# Fitting a minibinder to an HTH crp-type protein

The surface our binder covers is helical and largely hydrophobic, with polar and charged side chains scattered along it. It belongs to an HTH crp-type domain-containing protein from Limosilactobacillus gastricus. All structures and binding effects here are computed estimates, untested by experiment.

Target sequence: MINATLFIIQIMEIILIGQEKALEQLSTGINRLKHADQMLDDLLPLPVGLSDRQRNIVVGMREIVRYLYQQAVFCYSLNAITDQDLAKVLGTTRYRLDQQMSHLEAQGIIKLMQEKPKIHQLTNDAYLKLD

Starting binder, 67 residues: NLSALEFAERQLKILSTQLRITKEIIKILKSSDSEIDEEEIEKLYSLFDELKDTFNEFKELSEKYLV

Predicted complex (target, then binder):
């Protein structure tokens, strides 16, 4: 009787340790994403006085950077996202994504990691500025 | 489709509920010394049933995020 209860308590305490660790990691990840959104204003400021077209390019660039940072923080996939799949996720054309990627690459914010299929990642410098 | 942040925030709520329930179960088991009475047994069944509901909630959330 007492041995069975003590065994159940031990199992539940192991589960609790796991729950506490998972809660801490998840809470930290959420806070990192929220902080990164604030830092994005410094890395890719929305232009004032530019055309709607030029503003939309920067908005798209910010969406790419936000998504790549979210992937790095939560590690939901072992494989990096391809440019094709990223365009689908962001609801944009591959043509517009390529333009936005070119701008980000020119600014040193992303780097090409694989050509076929195309995969980009944040540069270490950009990651550290968001983190 | 949920964003990664929305998914994570909902996961946090579910996990927080699970942690509360787990702590309550442990508290009852530790406070019962040598014998658990019928009221405590009914409370434990209720807590385990509530815990089961949180796993079903997580399953439903995961299905929305992946699709």
């Amino acid at each position: 009787m007492i041995n069975a209860t003590l065994f159940i308590i031990q199992i539940m305490e192991i589960i609790l340790i796991g729950q506490e660790k998972a809660l801490e990691q998840l809470s930290t990840g959420i806070n990192r994403l929220k902080h990164a959104d604030q830092m994005l204003d410094d890395l890719l400021p929305l232009p004032v006085g530019l055309s709607d077209r030029q503003r939309n390019i920067v908005v798209g660039m910010r969406e790419i950077v936000r998504y790549l940072y979210q992937q790095a923080v939560f590690c939901y996939s072992l494989n990096a996202i391809t440019d094709q799949d990223l365009a689908k996720v962001l609801g944009t054309t591959r043509y517009r994504l390529d333009q936005q990627m070119s701008h980000l690459e020119a600014q040193g914010i992303i780097k090409l990691m694989q050509e076929k299929p195309k995969i980009h990642q944040l540069t270490n410098d950009a990651y550290l500025k968001l983190d | 489709n949920l964003s990664a942040l929305e998914f994570a925030e909902r996961q946090l709520k579910i996990l927080s509920t699970q942690l509360r329930i787990t702590k309550e179960i442990i508290k009852i088991l530790k406070s019962s010394d040598s014998e658990i009475d019928e009221e405590e047994i009914e409370k434990l069944y209720s807590l385990f049933d509530e815990l089961k509901d949180t796993f079903n909630e997580f399953k439903e959330l995961s299905e929305k995020y992946l699709v």

The binder's first helix runs from target Q70 and F74, past I30 and L23, to L16, M12 and I9. Each step mutates the baseline, the best design so far.

## Step 1: L to K at position 19, I to R at position 26

Problem: Are these mutations predicted to improve binding, or are they a liability?

Solution: Neither; they are neutral. Binder K19 trades target L16 for L23 and forms a salt bridge with E20. Binder R26 keeps isoleucine's contacts and pairs with target E13. Exposed charges are already well solvated, which may explain why pairing them earns nothing.

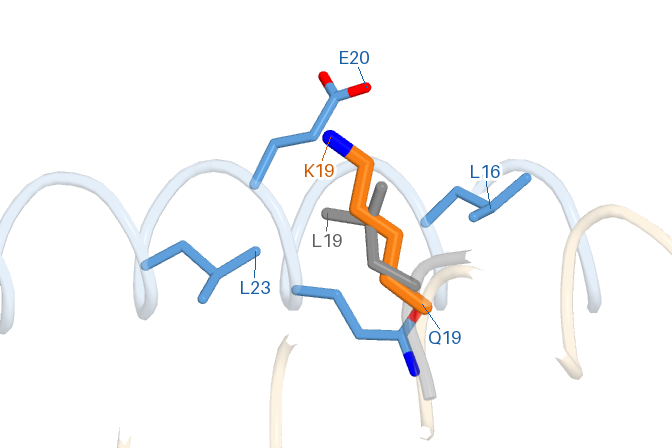
L to K at position 19 beside target L16, Q19, E20 and L23, with the old side chain gray, the new one orange and target residues blue. Throughout, dashed lines are the polar contacts of just the one model drawn; the description keeps to bonds found in a majority of the models.

## Step 2: N to Q at position 56

Problem: Will this mutation let the modeled binder engage the target more strongly?

Solution: No, about as strongly. Position 56 lies on the binder's second helix, where neither amide holds a contact with the target.

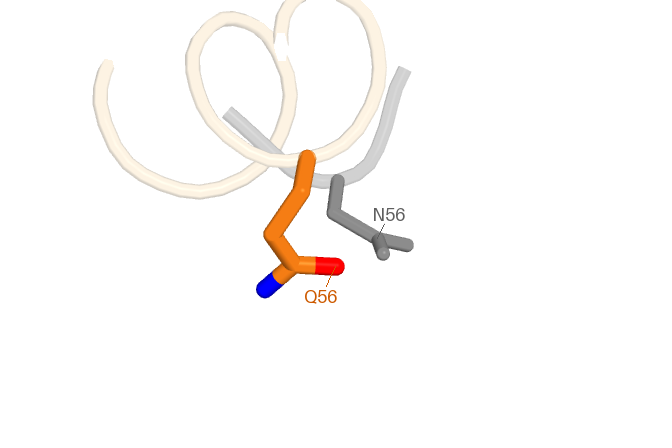
N to Q at position 56, with no target residue close enough to show.

## Step 3: L to I at position 15, S to D at position 16, K to S at position 30

Problem: Predicted verdict on this trio?

Solution: Severely detrimental. Previously, binder L15 rested on target Q19, A22 and L23, binder S16 grazed L23, and binder K30 met I9 and paired with E13. Now the binder cannot be placed reliably. Putting a charge beside leucine or losing the salt bridge could be responsible, but we cannot separate the causes.

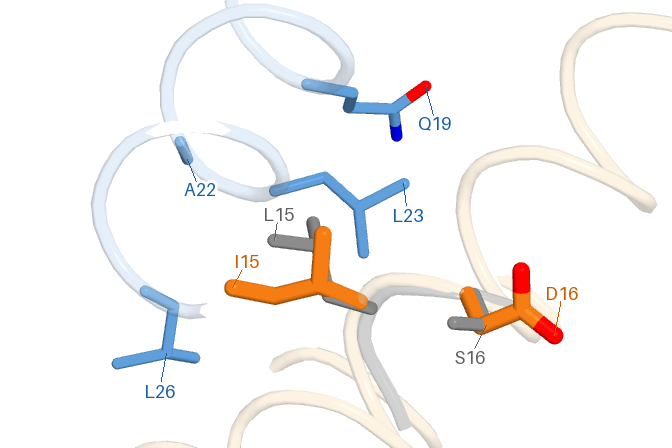
L to I at position 15 and S to D at position 16, near target Q19, A22, L23 and L26.

## Step 4: Q to D at position 18

Problem: Does this mutation help predicted binding, or hurt it?

Solution: Neither. Both side chains only brush target Q19, so the new charge apparently has little to act on.

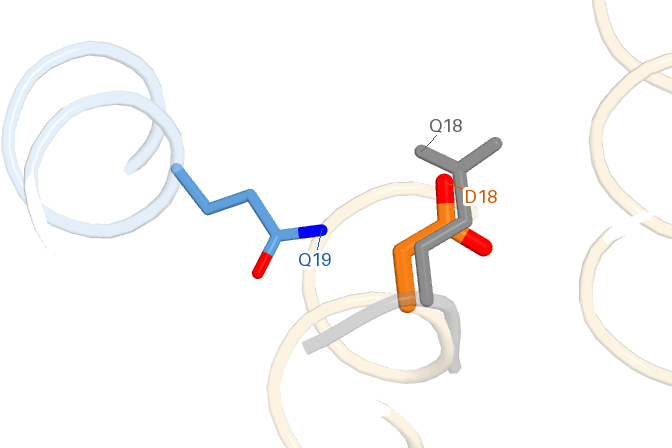
Q to D at position 18, near target Q19.

## Step 5: E to D at position 9, L to M at position 15, L to K at position 19

Problem: Should we expect these mutations to tighten the binder's hold?

Solution: No, it stays about the same. The shorter binder D9 loses the salt bridge to target K34, binder M15 lets go of target Q19, and binder K19 adds target L23. Losses and gains may cancel. We still have the starting design as our baseline.

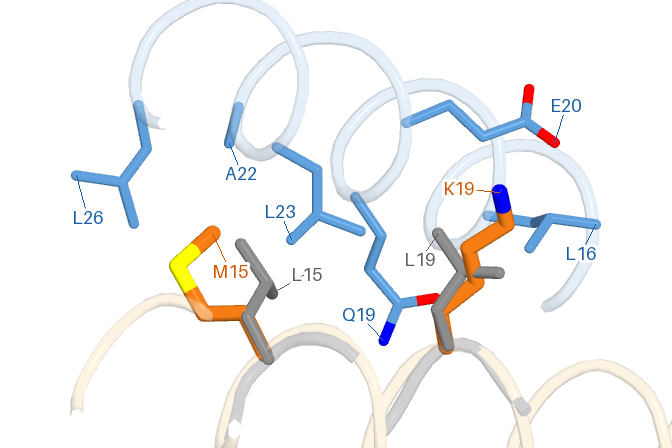
L to K at position 19 and L to M at position 15, with target L16, Q19, E20, A22, L23 and L26.

## Step 6: L to Y at position 12, L to I at position 15, S to G at position 34

Problem: What is the computed verdict on these mutations?

Solution: Beneficial, and all three enter the baseline. Binder Y12 keeps target L23, L26 and S27 while releasing I30. Binder I15 keeps target Q19 and L23 but leaves A22. Position 34, in a loop, stays clear of the target. A broad aromatic ring plausibly suits the leucine patch, though no mutation earns sole credit. Notice that I15, also present in step 3, can be tolerated.

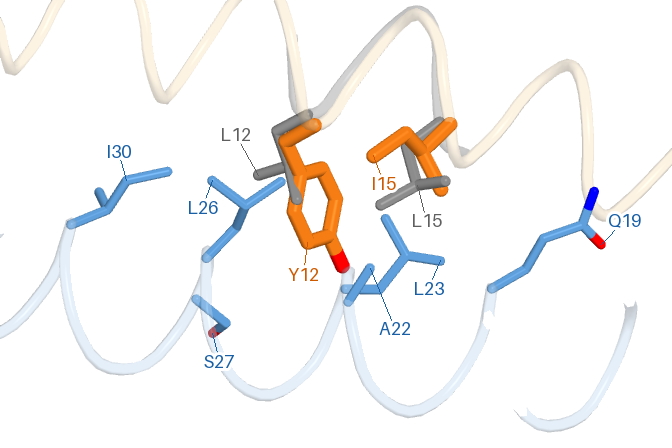
L to Y at position 12 and L to I at position 15, with target Q19, A22, L23, L26, S27 and I30.

## Step 7: A to F at position 4, L to R at position 19

Problem: Does this pair improve modeled binding, or is it a liability?

Solution: It improves binding, and we keep both. Binder A4 reached only target Q70, whereas F4 also covers the hydrophobic L33 and F74. Binder R19 retains target L16 and L23 and adds Q19 and E20. Both may contribute by covering more surface.

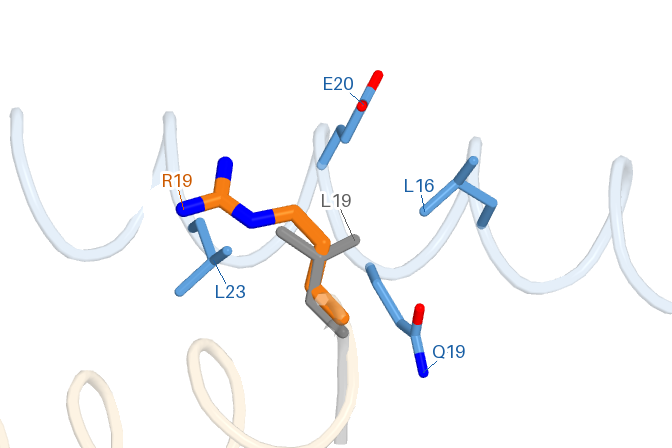
L to R at position 19, among target L16, Q19, E20 and L23.

## Step 8: Y to N at position 12, Q to H at position 18, T to V at position 22

Problem: Will these mutations strengthen the predicted engagement?

Solution: No, it is far weaker. Binder N12 gains target I30 and a hydrogen bond to S27 but abandons L23. Binder V22, lacking threonine's hydroxyl, loses the hydrogen bond to target Q19, although binder H18 makes one. The new bonds probably cannot repay the loss of a large hydrophobe at position 12, but the valine may share the blame.

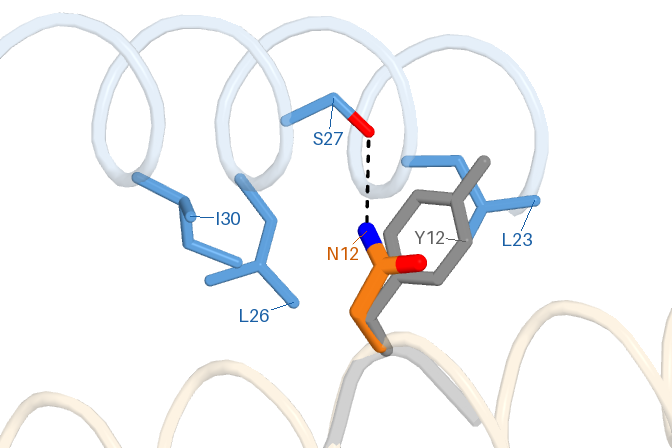
Y to N at position 12, beside target L23, L26, S27 and I30.

## Step 9: R to K at position 19

Problem: Predicted verdict on this mutation?

Solution: Neutral, so R19 stays. Lysine leaves target L16 but keeps Q19, E20 and L23. Since lysine also matched leucine in steps 1 and 5, we might suspect that F4 drove the gain in step 7.

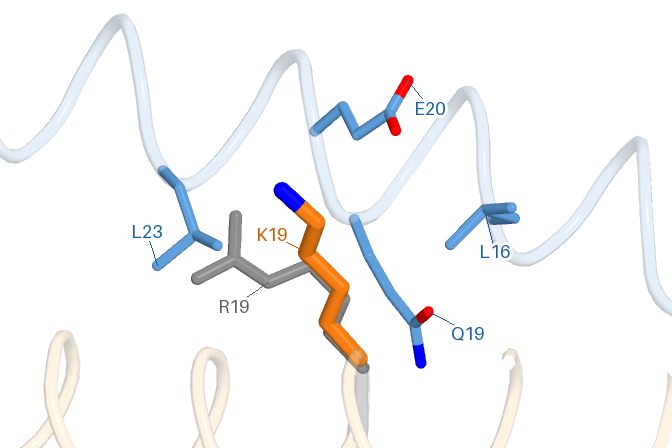
R to K at position 19, with target L16, Q19, E20 and L23.

## Step 10: I to R at position 36

Problem: Is this mutation expected to aid binding, or to hinder it?

Solution: Neither. In the binder's loop, isoleucine has no lasting target contact and arginine merely skims target T5, probably too lightly to matter.

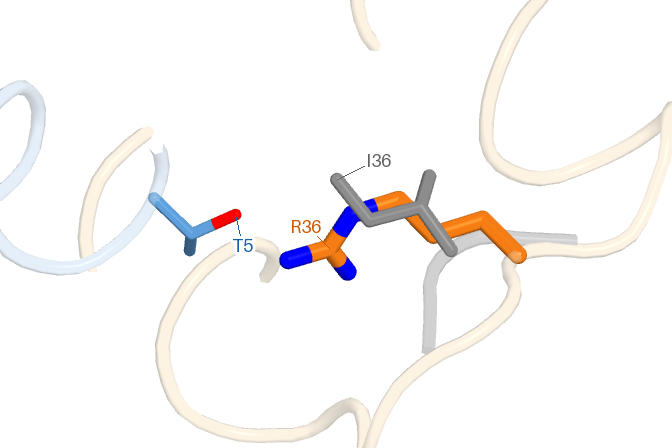
I to R at position 36, near target T5.

## Step 11: F to H at position 4, Q to W at position 11

Problem: Will the modeled binder hold on more strongly with this pair?

Solution: No, less strongly. Binder H4 keeps target Q70 and finds Y67, but gives up L33 and F74. Binder W11 meets target L26, just as glutamine did. The smaller, more polar ring at position 4 is the likelier cause, though tryptophan's bulk could also cost something.

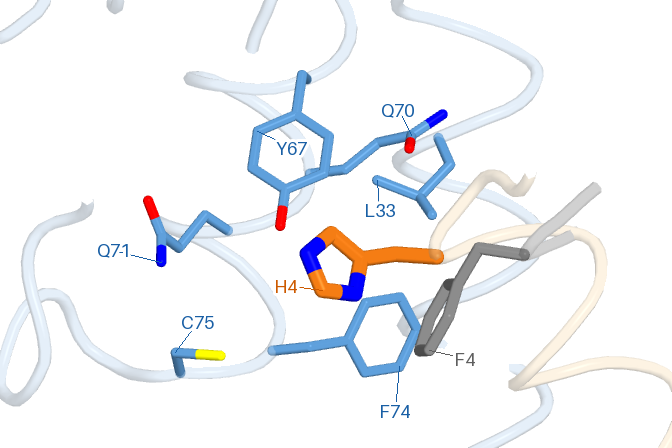
F to H at position 4, with target L33, Y67, Q70, Q71, F74 and C75.

## Step 12: A to K at position 8

Problem: What verdict does the prediction give this mutation?

Solution: Beneficial, and K8 joins the baseline. Alanine touched only target I30; lysine lies against L26, I30 and F74. Why would a charged residue suit such a greasy patch? No salt bridge appears, so its long hydrocarbon stem probably does the work, leaving the charged tip in water.

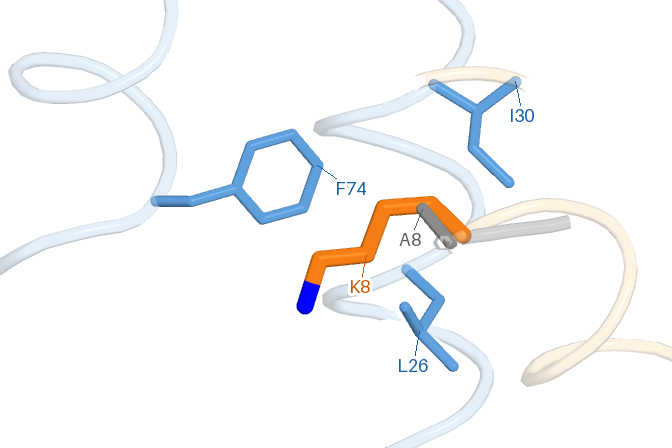
A to K at position 8, against target L26, I30 and F74.

## Step 13: S to T at position 16, D to S at position 37

Problem: Do these mutations improve computed binding, or set it back?

Solution: Neither; they are neutral. Binder T16 grazes target L23 as serine did, and loop position 37 remains away from the target.

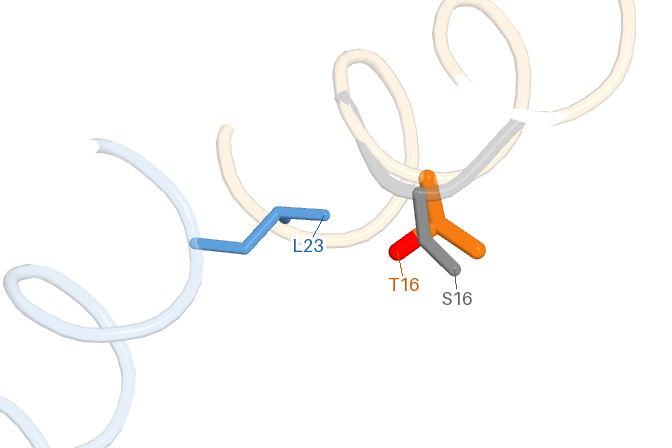
S to T at position 16, near target L23.

## Step 14: L to F at position 5, E to L at position 9

Problem: Is stronger engagement predicted with these mutations?

Solution: No, weaker. Binder F5 keeps target I30 and K34 but loses L33. Binder L9 still touches target I30 but cannot pair with K34. That bridge also vanished in step 5 without net harm, so a poor fit of the rigid ring may matter here.

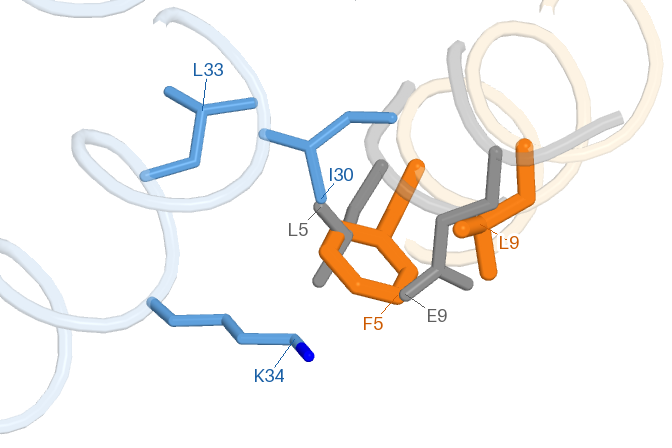
L to F at position 5 and E to L at position 9, with target I30, L33 and K34.

## Step 15: L to F at position 51

Problem: Expected verdict on this mutation?

Solution: Neutral. From the binder's second helix, leucine makes no stable target contact, and phenylalanine only just reaches target Q19.

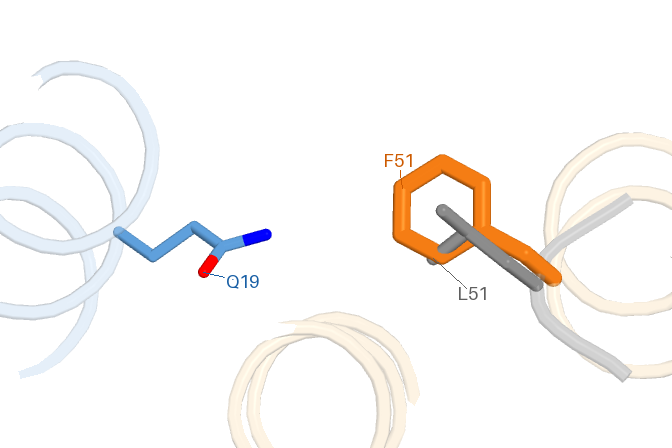
L to F at position 51, near target Q19.

## Step 16: Q to D at position 18

Problem: On the present baseline, is this mutation a predicted asset or a liability?

Solution: Neither, as in step 4. Aspartate, like glutamine, only brushes target Q19. Binder Q11 slips off target L26 with no evident cost.

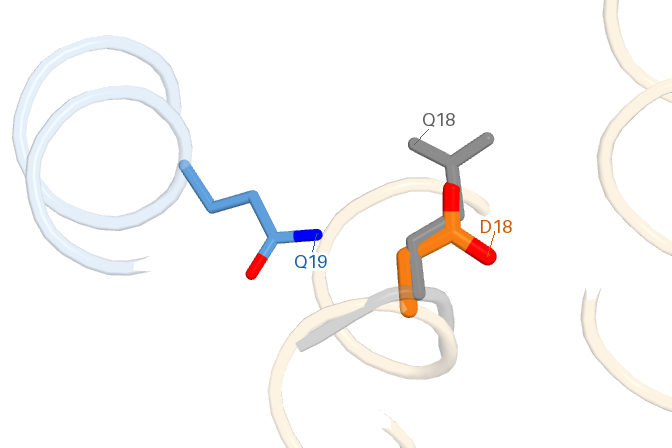
Q to D at position 18, beside target Q19.

## What this target wants

The best design comes from step 12 and carries F4, K8, Y12, I15, R19 and G34. Its predicted binding is far better than the start's, and its interface is modeled with confidence.

Final binder: NLSFLEFKERQYKIISTQRRITKEIIKILKSSDGEIDEEEIEKLYSLFDELKDTFNEFKELSEKYLV

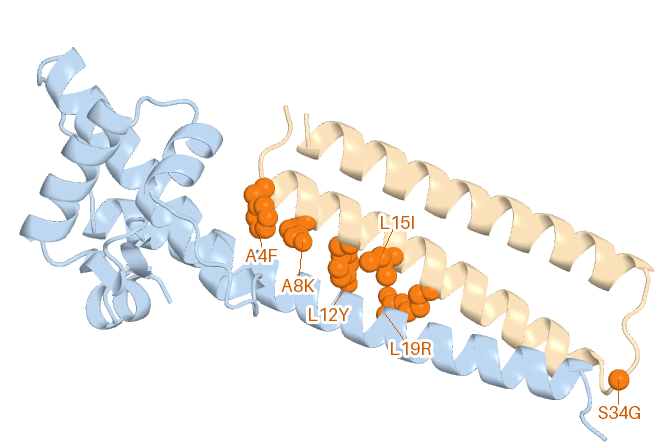
The final complex, target pale blue and binder pale orange, with side chains that differ from the start as orange spheres.

The predictions favor broad nonpolar coverage from the binder's first helix: phenylalanine at position 4 against target L33 and F74, leucine at 5, a long stem at 8 across target L26, I30 and F74, and a large hydrophobe at 12 over target L23 and L26. Only K8's benefit is shown in isolation. Position 15 accepts medium-sized hydrophobes, and 19 accepts leucine, lysine or arginine.

Farther along, binder I25, I26 and L29 cover target M12, L16 and I9. Binder T22 hydrogen-bonds to target Q19, while binder E9 and K30 pair with target K34 and E13. All are sensible to retain, though their separate value is unknown.

The predictions argue against the combinations that put polar residues at binder position 4 or 12, F5 with L9, or D16 with S30. Extra salt bridges show no clear reward, and neither do the lone mutations in the loop and second helix.